# Minibinder variants against a Clostridium SH2 domain-containing protein

The starting design is a 92-residue helical minibinder that lays its second and third helices against an SH2 domain-containing protein from Clostridium.

Target sequence: MKVFTVRKEAEDLIDESKDRTSYIKLNEKEKFNYIIIKNPSNSNEICTIKTIKISIEDKDNELRLMHGEEELFRGLEDSKCTNKAGIFNIETKMQTHRDNKKVELERKKLLQNEECDILKDYALIMLPKGCLFIRLSDEVSRLNISINWTSEKIY

Starting binder: PSPKEEEEARRLARKLKKELLPILRKFKADLEDALENRKFSPKNRQEVKKILRKAKIFLYFAENWNLPPADYQEILGKVQKMQEIFEEILGR

Predicted starting complex, target first:
């Protein structure tokens, strides 16, 4: 486990560094229903995510935000990841089986063409190898992600 | 991995956790005491605050999760490095 929640008011745990906002527009040839956001294994950074905003253009949808253990194929593929938002590696796939060893953080409805902040009143601290998993109820070909974050070298 | 290998890993992780938690708790307490009771330059005070934040993060992780042995070993190594930096700031 490489991810945990912290209250945004916890000044002693929240990184004081200047916030960064990173965007990615996912536009894939193959439709996907699953998005993995990873602090890469070799980053040597503790990341604090303060917001994750998602918008979809196709139609209304629903998402589940989860964290948990990295899937085998995901952990072996850091060097091949081509999608990035800031320091984070972003992968998409079509997941057809149930999620194993995942902890649900949020369940949100996504309204077409509206930006949704999928975190509530908490921030996420992600160590290297930390993963977030977003599963959509319906597959899409396009999805926009905005991440507001900071990072600090572990030493 | 065999069931025997998994059990050995769990035993090692438990042993490493028992070793690591007192170290982290003492280190956190020493950092807090220093910030309360010592004068630091603004630069050094900020550095000690950053170390304290990391110690709190590692302590949260070690207290609330059962990690693989390699993760406990990595945390222990990072804590040792942070202790060295703290000792340098203290002039020791």
């Amino acid at each position: 486990m490489k991810v945990f929640t912290v209250r945004k008011e916890a000044e002693d745990l929240i990184d004081e560094s200047k916030d960064r906002t990173s965007y990615i527009k996912l536009n894939e040839k193959e439709k996907f229903n699953y998005i993995i956001i990873k602090n890469p294994s070799n980053s040597n950074e503790i990341c604090t995510i303060k917001t994750i905003k998602i918008s979809i253009e196709d139609k209304d949808n629903e998402l589940r935000l989860m964290h948990g253990e990295e899937e085998l194929f995901r952990g072996l593929e850091d060097s091949k990841c081509t999608n990035k938002a800031g320091i984070f590696n972003i992968e998409t796939k079509m997941q057809t089986h149930r999620d194993n060893k995942k902890v649900e953080l949020e369940r949100k409805k996504l309204l077409q063409n509206e930006e949704c902040d999928i975190l509530k009143d908490y921030a996420l601290i992600m160590l290297p190898k930390g993963c977030l998993f977003i599963r959509l109820s319906d597959e899409v070909s396009r999805l926009n992600i905005s991440i507001n974050w900071t990072s600090e070298k572990i030493y | 991995p065999s069931p025997k290998e998994e059990e050995e890993a769990r035993r090692l992780a438990r042993k490493l956790k028992k070793e690591l938690l007192p170290i982290l708790r003492k280190f956190k307490a020493d950092l807090e005491d220093a910030l309360e009771n010592r004068k630091f330059s603004p630069k050094n005070r900020q550095e000690v605050k950053k170390i304290l934040r990391k110690a709190k993060i590692f302590l949260y992780f070690a207290e609330n999760w059962n990690l693989p042995p390699a993760d406990y070993q990595e945390i222990l190594g990072k804590v040792q490095k942070m202790q060295e930096i703290f000792e340098e700031i203290l002039g020791r």

On binder helix 2, I57, F58, Y60 and F61 cover a hydrophobic surface that includes target F4, I46, I125, L127 and I154. Nearby, binder R53 and K54 pair with target E152, and binder K56 with target D12. Helix 3 runs from target K2 to the target's last residues, I154 and Y155.

All structures and binding effects described here are predictions, not measurements. Each candidate is a single edit to the baseline, meaning the best design up to that point.

## R53F

R53F appears, in the prediction, to impair binding. On helix 2, arginine lies along target L13, I14 and D15, hydrogen-bonds to target T48 and the L13 backbone, and forms a salt bridge with target E152. The phenylalanine candidate cannot be placed reliably, so its contacts are unknown. An uncharged ring is plausibly a poor match for this acidic site. R53 stays.

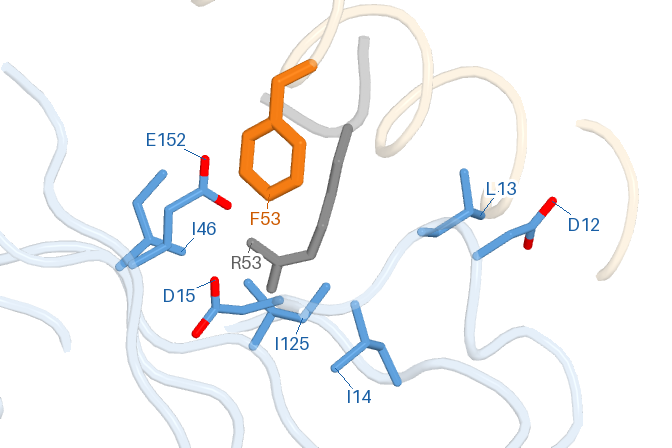
R53F beside target L13, I14, D15 and E152, with the old side chain in gray, the new one in orange and target residues in blue. Throughout, dashed lines are the polar contacts of just the one model drawn; a bond that most other predictions lack is treated as absent in the text.

## K50D

Carrying K50D, the binder is predicted to be no different from the baseline. Lysine on helix 2 rests against target E152, whereas aspartate finds no lasting partner. Binder R53 trades its hydrogen bonds for contact with target D12 and a salt bridge to target D15, and binder Q46 loses its bond to target E16. These shifts may offset one another. The edit is not kept.

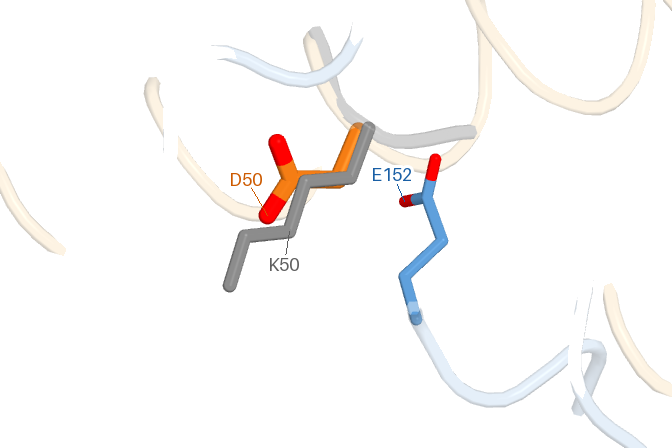
K50D shown with target E152.

## K56N

When K56N is introduced into the baseline, computed binding holds steady. This helix 2 lysine touches target D12 and L13 and pairs with the D12 carboxylate. Asparagine hydrogen-bonds to the D12 backbone instead, and the bond from binder Q46 to target E16 drops out. The salt bridge seems replaceable, and the baseline is unchanged.

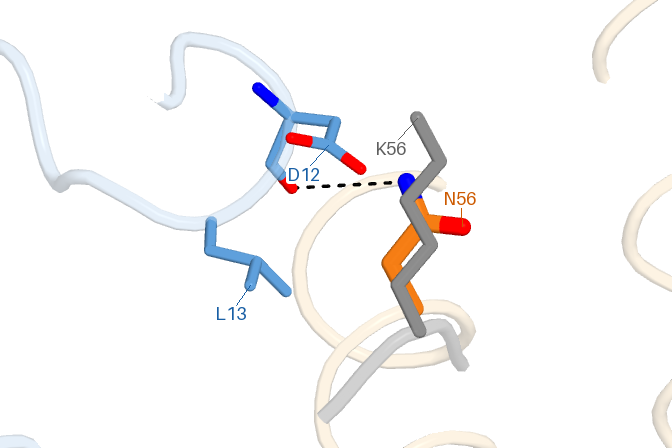
K56N next to target D12 and L13.

## K78W

The K78W variant is predicted to engage the target far more strongly than the baseline. Lysine on helix 3 lies against target I154 and Y155; tryptophan keeps both and reaches target P128. Binder K54 and F58 also gain contact with target I46, and F58 with target L127, though binder Q46 loses its bond to target E16.

The broad indole ring probably covers this nonpolar patch more fully than a thin, charged side chain can, and may help seat helix 2 as well. K78W is carried forward.

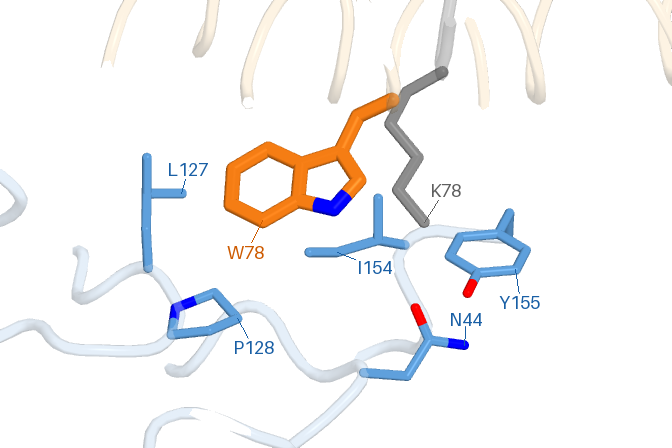
K78W among target L127, P128, I154 and Y155.

## M82L

With M82L, the modelled binder holds the target more tightly. Methionine, one turn along helix 3 from W78, only grazes target I154, while leucine settles against target Y155. Binder F58 loses target I154, and binder D71 loses a hydrogen bond to the target M1 backbone. Firmer hydrophobic contact from a less flexible side chain may outweigh those losses. M82L joins the baseline.

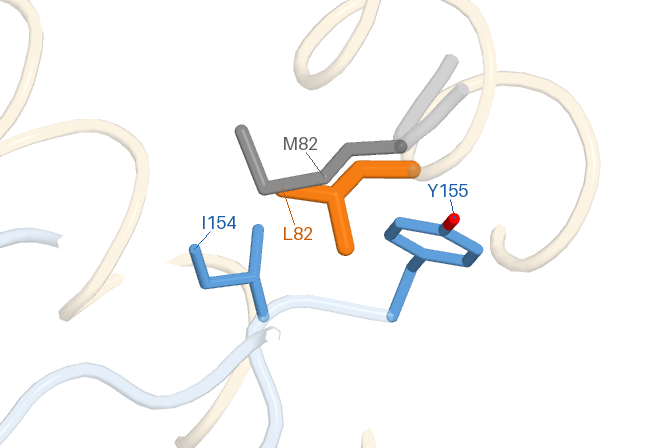
M82L beside target I154 and Y155.

## K50R

If K50R is made, the binder is expected to bind equally well. Arginine keeps lysine's contact with target E152 and adds a salt bridge, while binder F58 regains target I154. Since E152 already has positive partners on the binder, another may add little. Aspartate is also tolerated here, which suggests that charge at position 50 hardly matters. K50 remains.

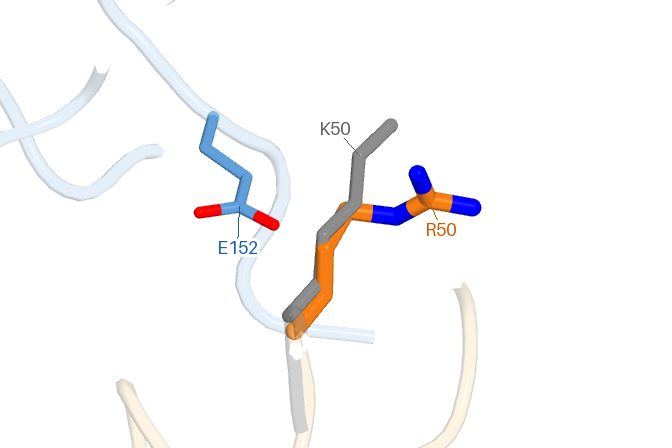
K50R shown with target E152.

## D71E

D71E appears to have no effect on predicted binding. Aspartate on helix 3 touches target K2 and forms a salt bridge with it. The longer glutamate still touches K2 but exchanges the bridge for a hydrogen bond to the target M1 backbone. This looks like an even trade of polar contacts, and D71 stays.

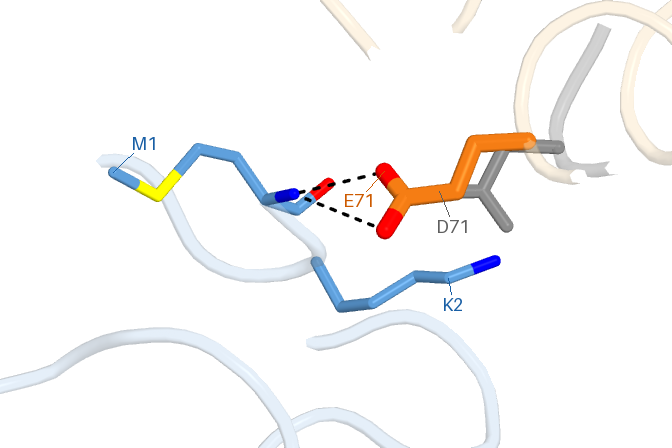
D71E near target M1 and K2.

## F61E

Carrying F61E, the binder is predicted to match the baseline. Phenylalanine on helix 2 spreads across target M1, K2, V3, F4 and L127. Glutamate retains L127 and hydrogen-bonds to the backbone of M1 and K2. Elsewhere, binder F58 gains target I154 and binder D71 eases away from target K2. Polar bonds to the target's N-terminus may compensate for the missing ring. The edit is not adopted.

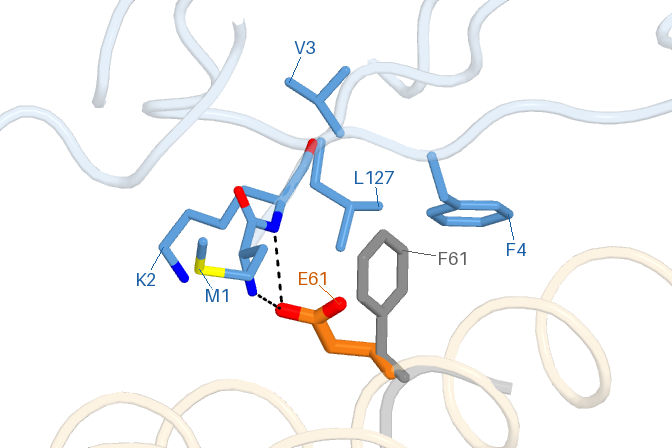
F61E with target M1, K2, V3, F4 and L127.

## L82F

When L82F enters the baseline, predicted binding stays level. Leucine contacts target Y155, whereas phenylalanine turns to target I154. Binder I57 gains target L13 and binder Y60 gains target T5 and V6, but links from binder K50, R53 and K56 to target E152, T48 and D12, respectively, are lost. The site seems to accept either hydrophobic shape. L82 is retained.

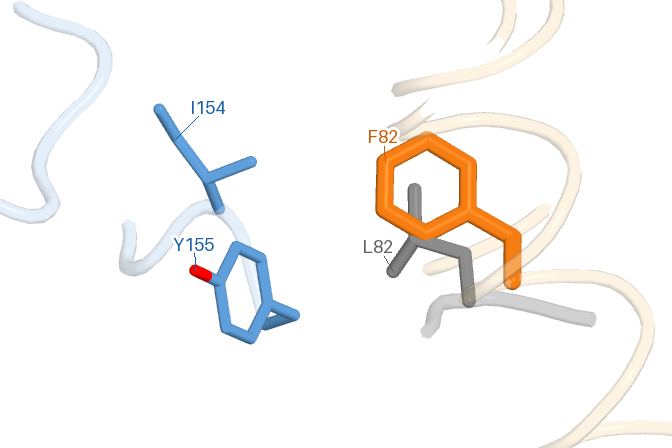
L82F beside target I154 and Y155.

## R53K

The R53K variant is computed to engage the target less strongly than the baseline. Lysine preserves the salt bridge to target E152 and touches target D12 and L13. It lacks arginine's contacts with target I14 and D15 and its hydrogen bonds to target T48 and the L13 backbone. Binder K50 also parts from E152.

Positive charge alone therefore seems insufficient. Together with R53F, this suggests that the site favors the reach and broad, charged guanidinium group of arginine, which stays.

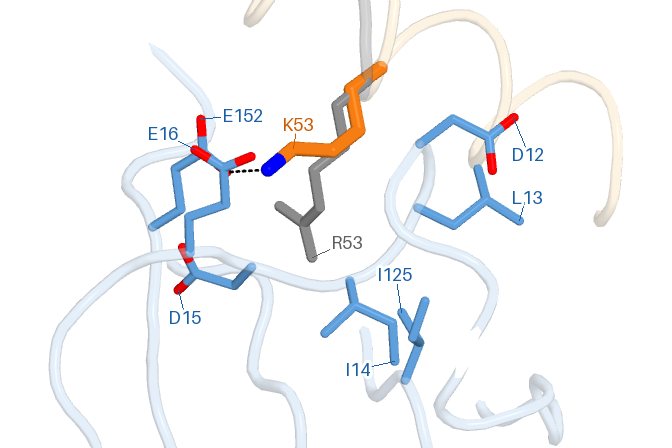
R53K among target D12, L13, I14, D15 and E152.

## E74D

With E74D, the modelled binder holds the target just as the baseline does. Either acid at this helix 3 position forms salt bridges with target K2 and K129, so the shorter one apparently reaches far enough. Binder L82 loses contact with target Y155 at no evident cost. The baseline keeps E74.

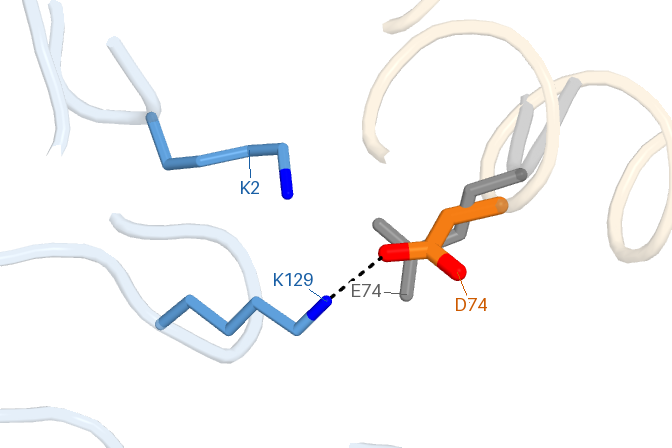
E74D with target K2 and K129.

## Y60R

If Y60R is made, binding is expected to be about the same. Tyrosine on helix 2 leans on target F4, and arginine does likewise. Its long stem and flat end can probably stand in for a ring against this aromatic neighbor. Y60 remains.

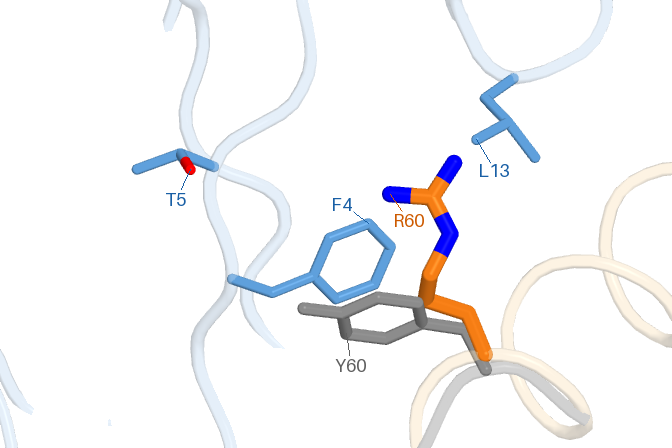
Y60R near target F4, T5 and L13.

## F61I

F61I appears to improve predicted binding. Isoleucine keeps phenylalanine's contacts with target F4 and L127 and gives up target M1, K2 and V3. Along helix 2, I57 gains target L13 and Y60 hydrogen-bonds to the target T5 backbone. Binder R53 exchanges its hydrogen bonds to target L13 and T48 for a salt bridge with target D15, and binder K50 leaves target E152.

A compact hydrophobic residue may let the helix settle more favorably. That would agree with F61E, where the ring also seems dispensable. F61I is carried forward alongside K78W and M82L.

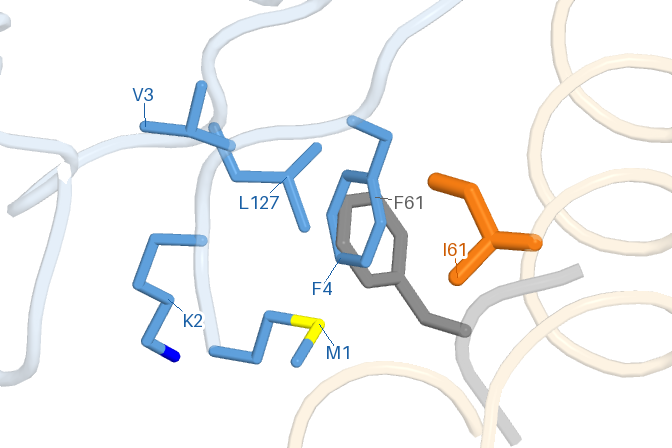
F61I with target M1, K2, V3, F4 and L127.

## L67Y

Carrying L67Y, the binder is predicted to be far weaker than the baseline. Position 67 lies in the loop between helices 2 and 3, where leucine and tyrosine both touch target M1 and F4. The differences lie along helix 2: binder I57, Y60 and I61 lose target I46, I125 and L127, respectively, while binder K54 gains I46. The bulkier ring may lever the helix away from the hydrophobic surface. L67 stays.

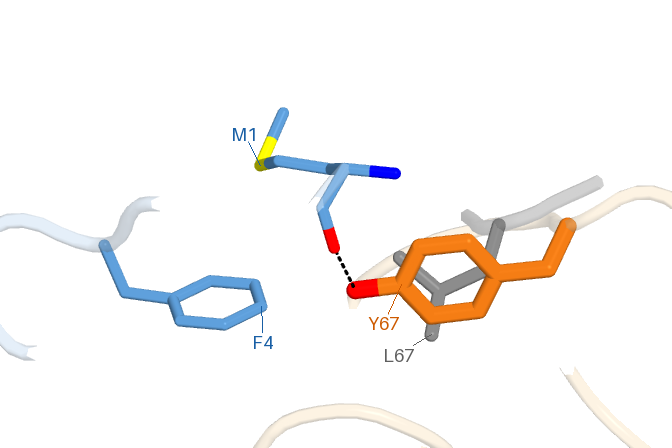
L67Y beside target M1 and F4.

## I57F

When I57F is introduced, computed binding declines. Isoleucine sits in the middle of the helix 2 binding face, against target L13, I46 and I125. Phenylalanine keeps I46 and I125 but reaches target L127 in place of L13. Both residues are hydrophobic, so shape is the likely issue, although the contacts alone do not establish it. The baseline keeps I57.

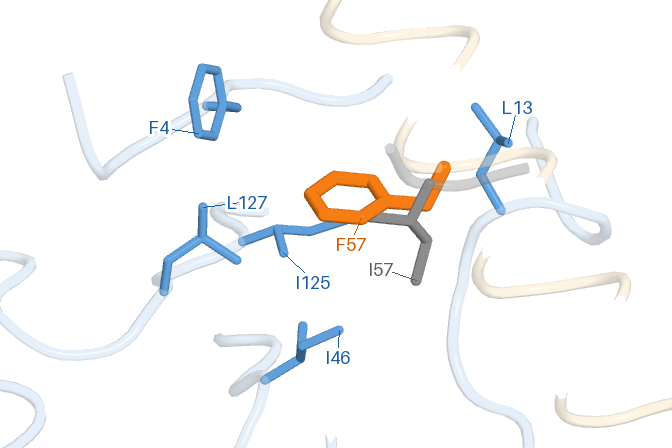
I57F among target L13, I46, I125 and L127.

## K54I

The K54I variant is predicted to engage the target as strongly as the baseline. Isoleucine at this helix 2 position still touches target E152 and I154, but cannot make lysine's salt bridge to E152 or its hydrogen bond to the target K153 backbone. Binder K50 takes over that backbone bond, which may cushion the loss. Binder L82 shifts from target Y155 to I154, and binder W78 loses target L127. K54 remains.

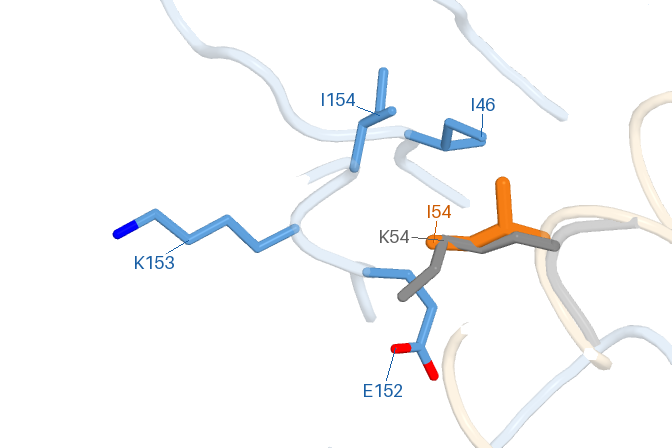
K54I with target I46, E152, K153 and I154.

## L67N

With L67N, the modelled binder holds the target more loosely. Asparagine only brushes target M1 and F4, which leucine contacts fully, and binder Y60 loses target I125. A small polar amide probably covers these nonpolar side chains poorly. Taken with L67Y, this points to a need for a medium-sized hydrophobic residue in the loop. L67 is retained.

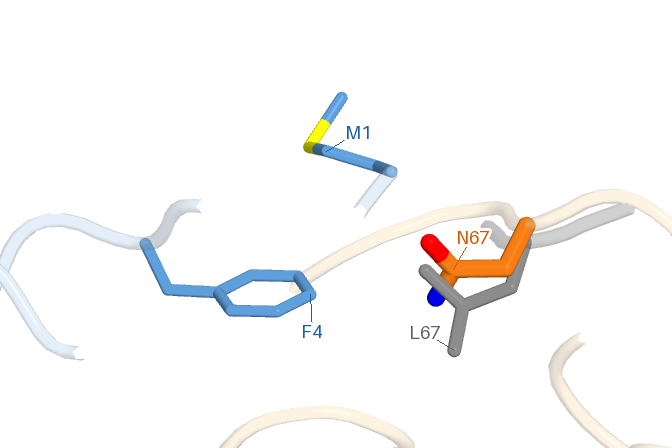
L67N beside target M1 and F4.

## W65F

If W65F is made, the binder is expected to bind equally well. Tryptophan, in the same loop, lies over target M1, F4 and T5. Phenylalanine gives up T5 but keeps the hydrophobic partners, so the smaller ring seems sufficient. The edit is not carried forward.

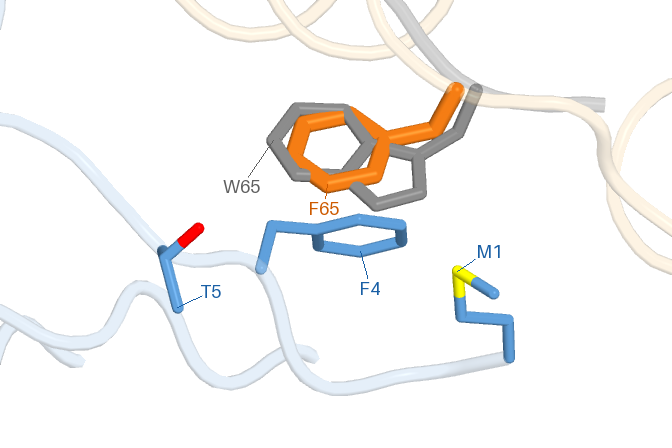
W65F near target M1, F4 and T5.

## K78W/M82L/F61I

The best design overall is K78W/M82L/F61I. It is predicted to bind far better than the starting design, and its interface is modelled with confidence.

Final binder: PSPKEEEEARRLARKLKKELLPILRKFKADLEDALENRKFSPKNRQEVKKILRKAKIFLYIAENWNLPPADYQEILGWVQKLQEIFEEILGR

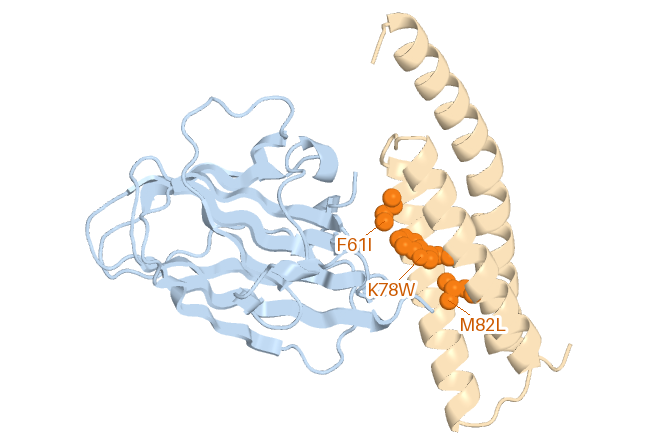
The whole final complex, with the target in pale blue, the binder in pale orange and the K78W/M82L/F61I side chains as orange spheres.

## What the target wants from a binder

The predictions favor a well-fitted hydrophobic face with charged residues at its edges. The largest gain comes from tryptophan at binder position 78, which covers target L127, P128, I154 and Y155. Leucine at 82 supports it, and phenylalanine serves about as well there. On helix 2, isoleucine is preferred to phenylalanine at both 57 and 61, facing target F4, L13, I46, I125 and L127. In the binder loop, leucine at 67 suits target M1 and F4, with either tryptophan or phenylalanine at 65.

Among the charged binder positions, the clear preference is arginine at 53, between target D15 and E152. Either acid works at 71 and 74, near target K2. Binder positions 50, 54, 56 and 60 tolerate the individual edits tried, and an extra salt bridge need not improve predicted binding.

The predictions argue against replacing binder R53, even with lysine, against phenylalanine at 57, and against a small polar residue at 67. Above all, they disfavor a bulky tyrosine at 67.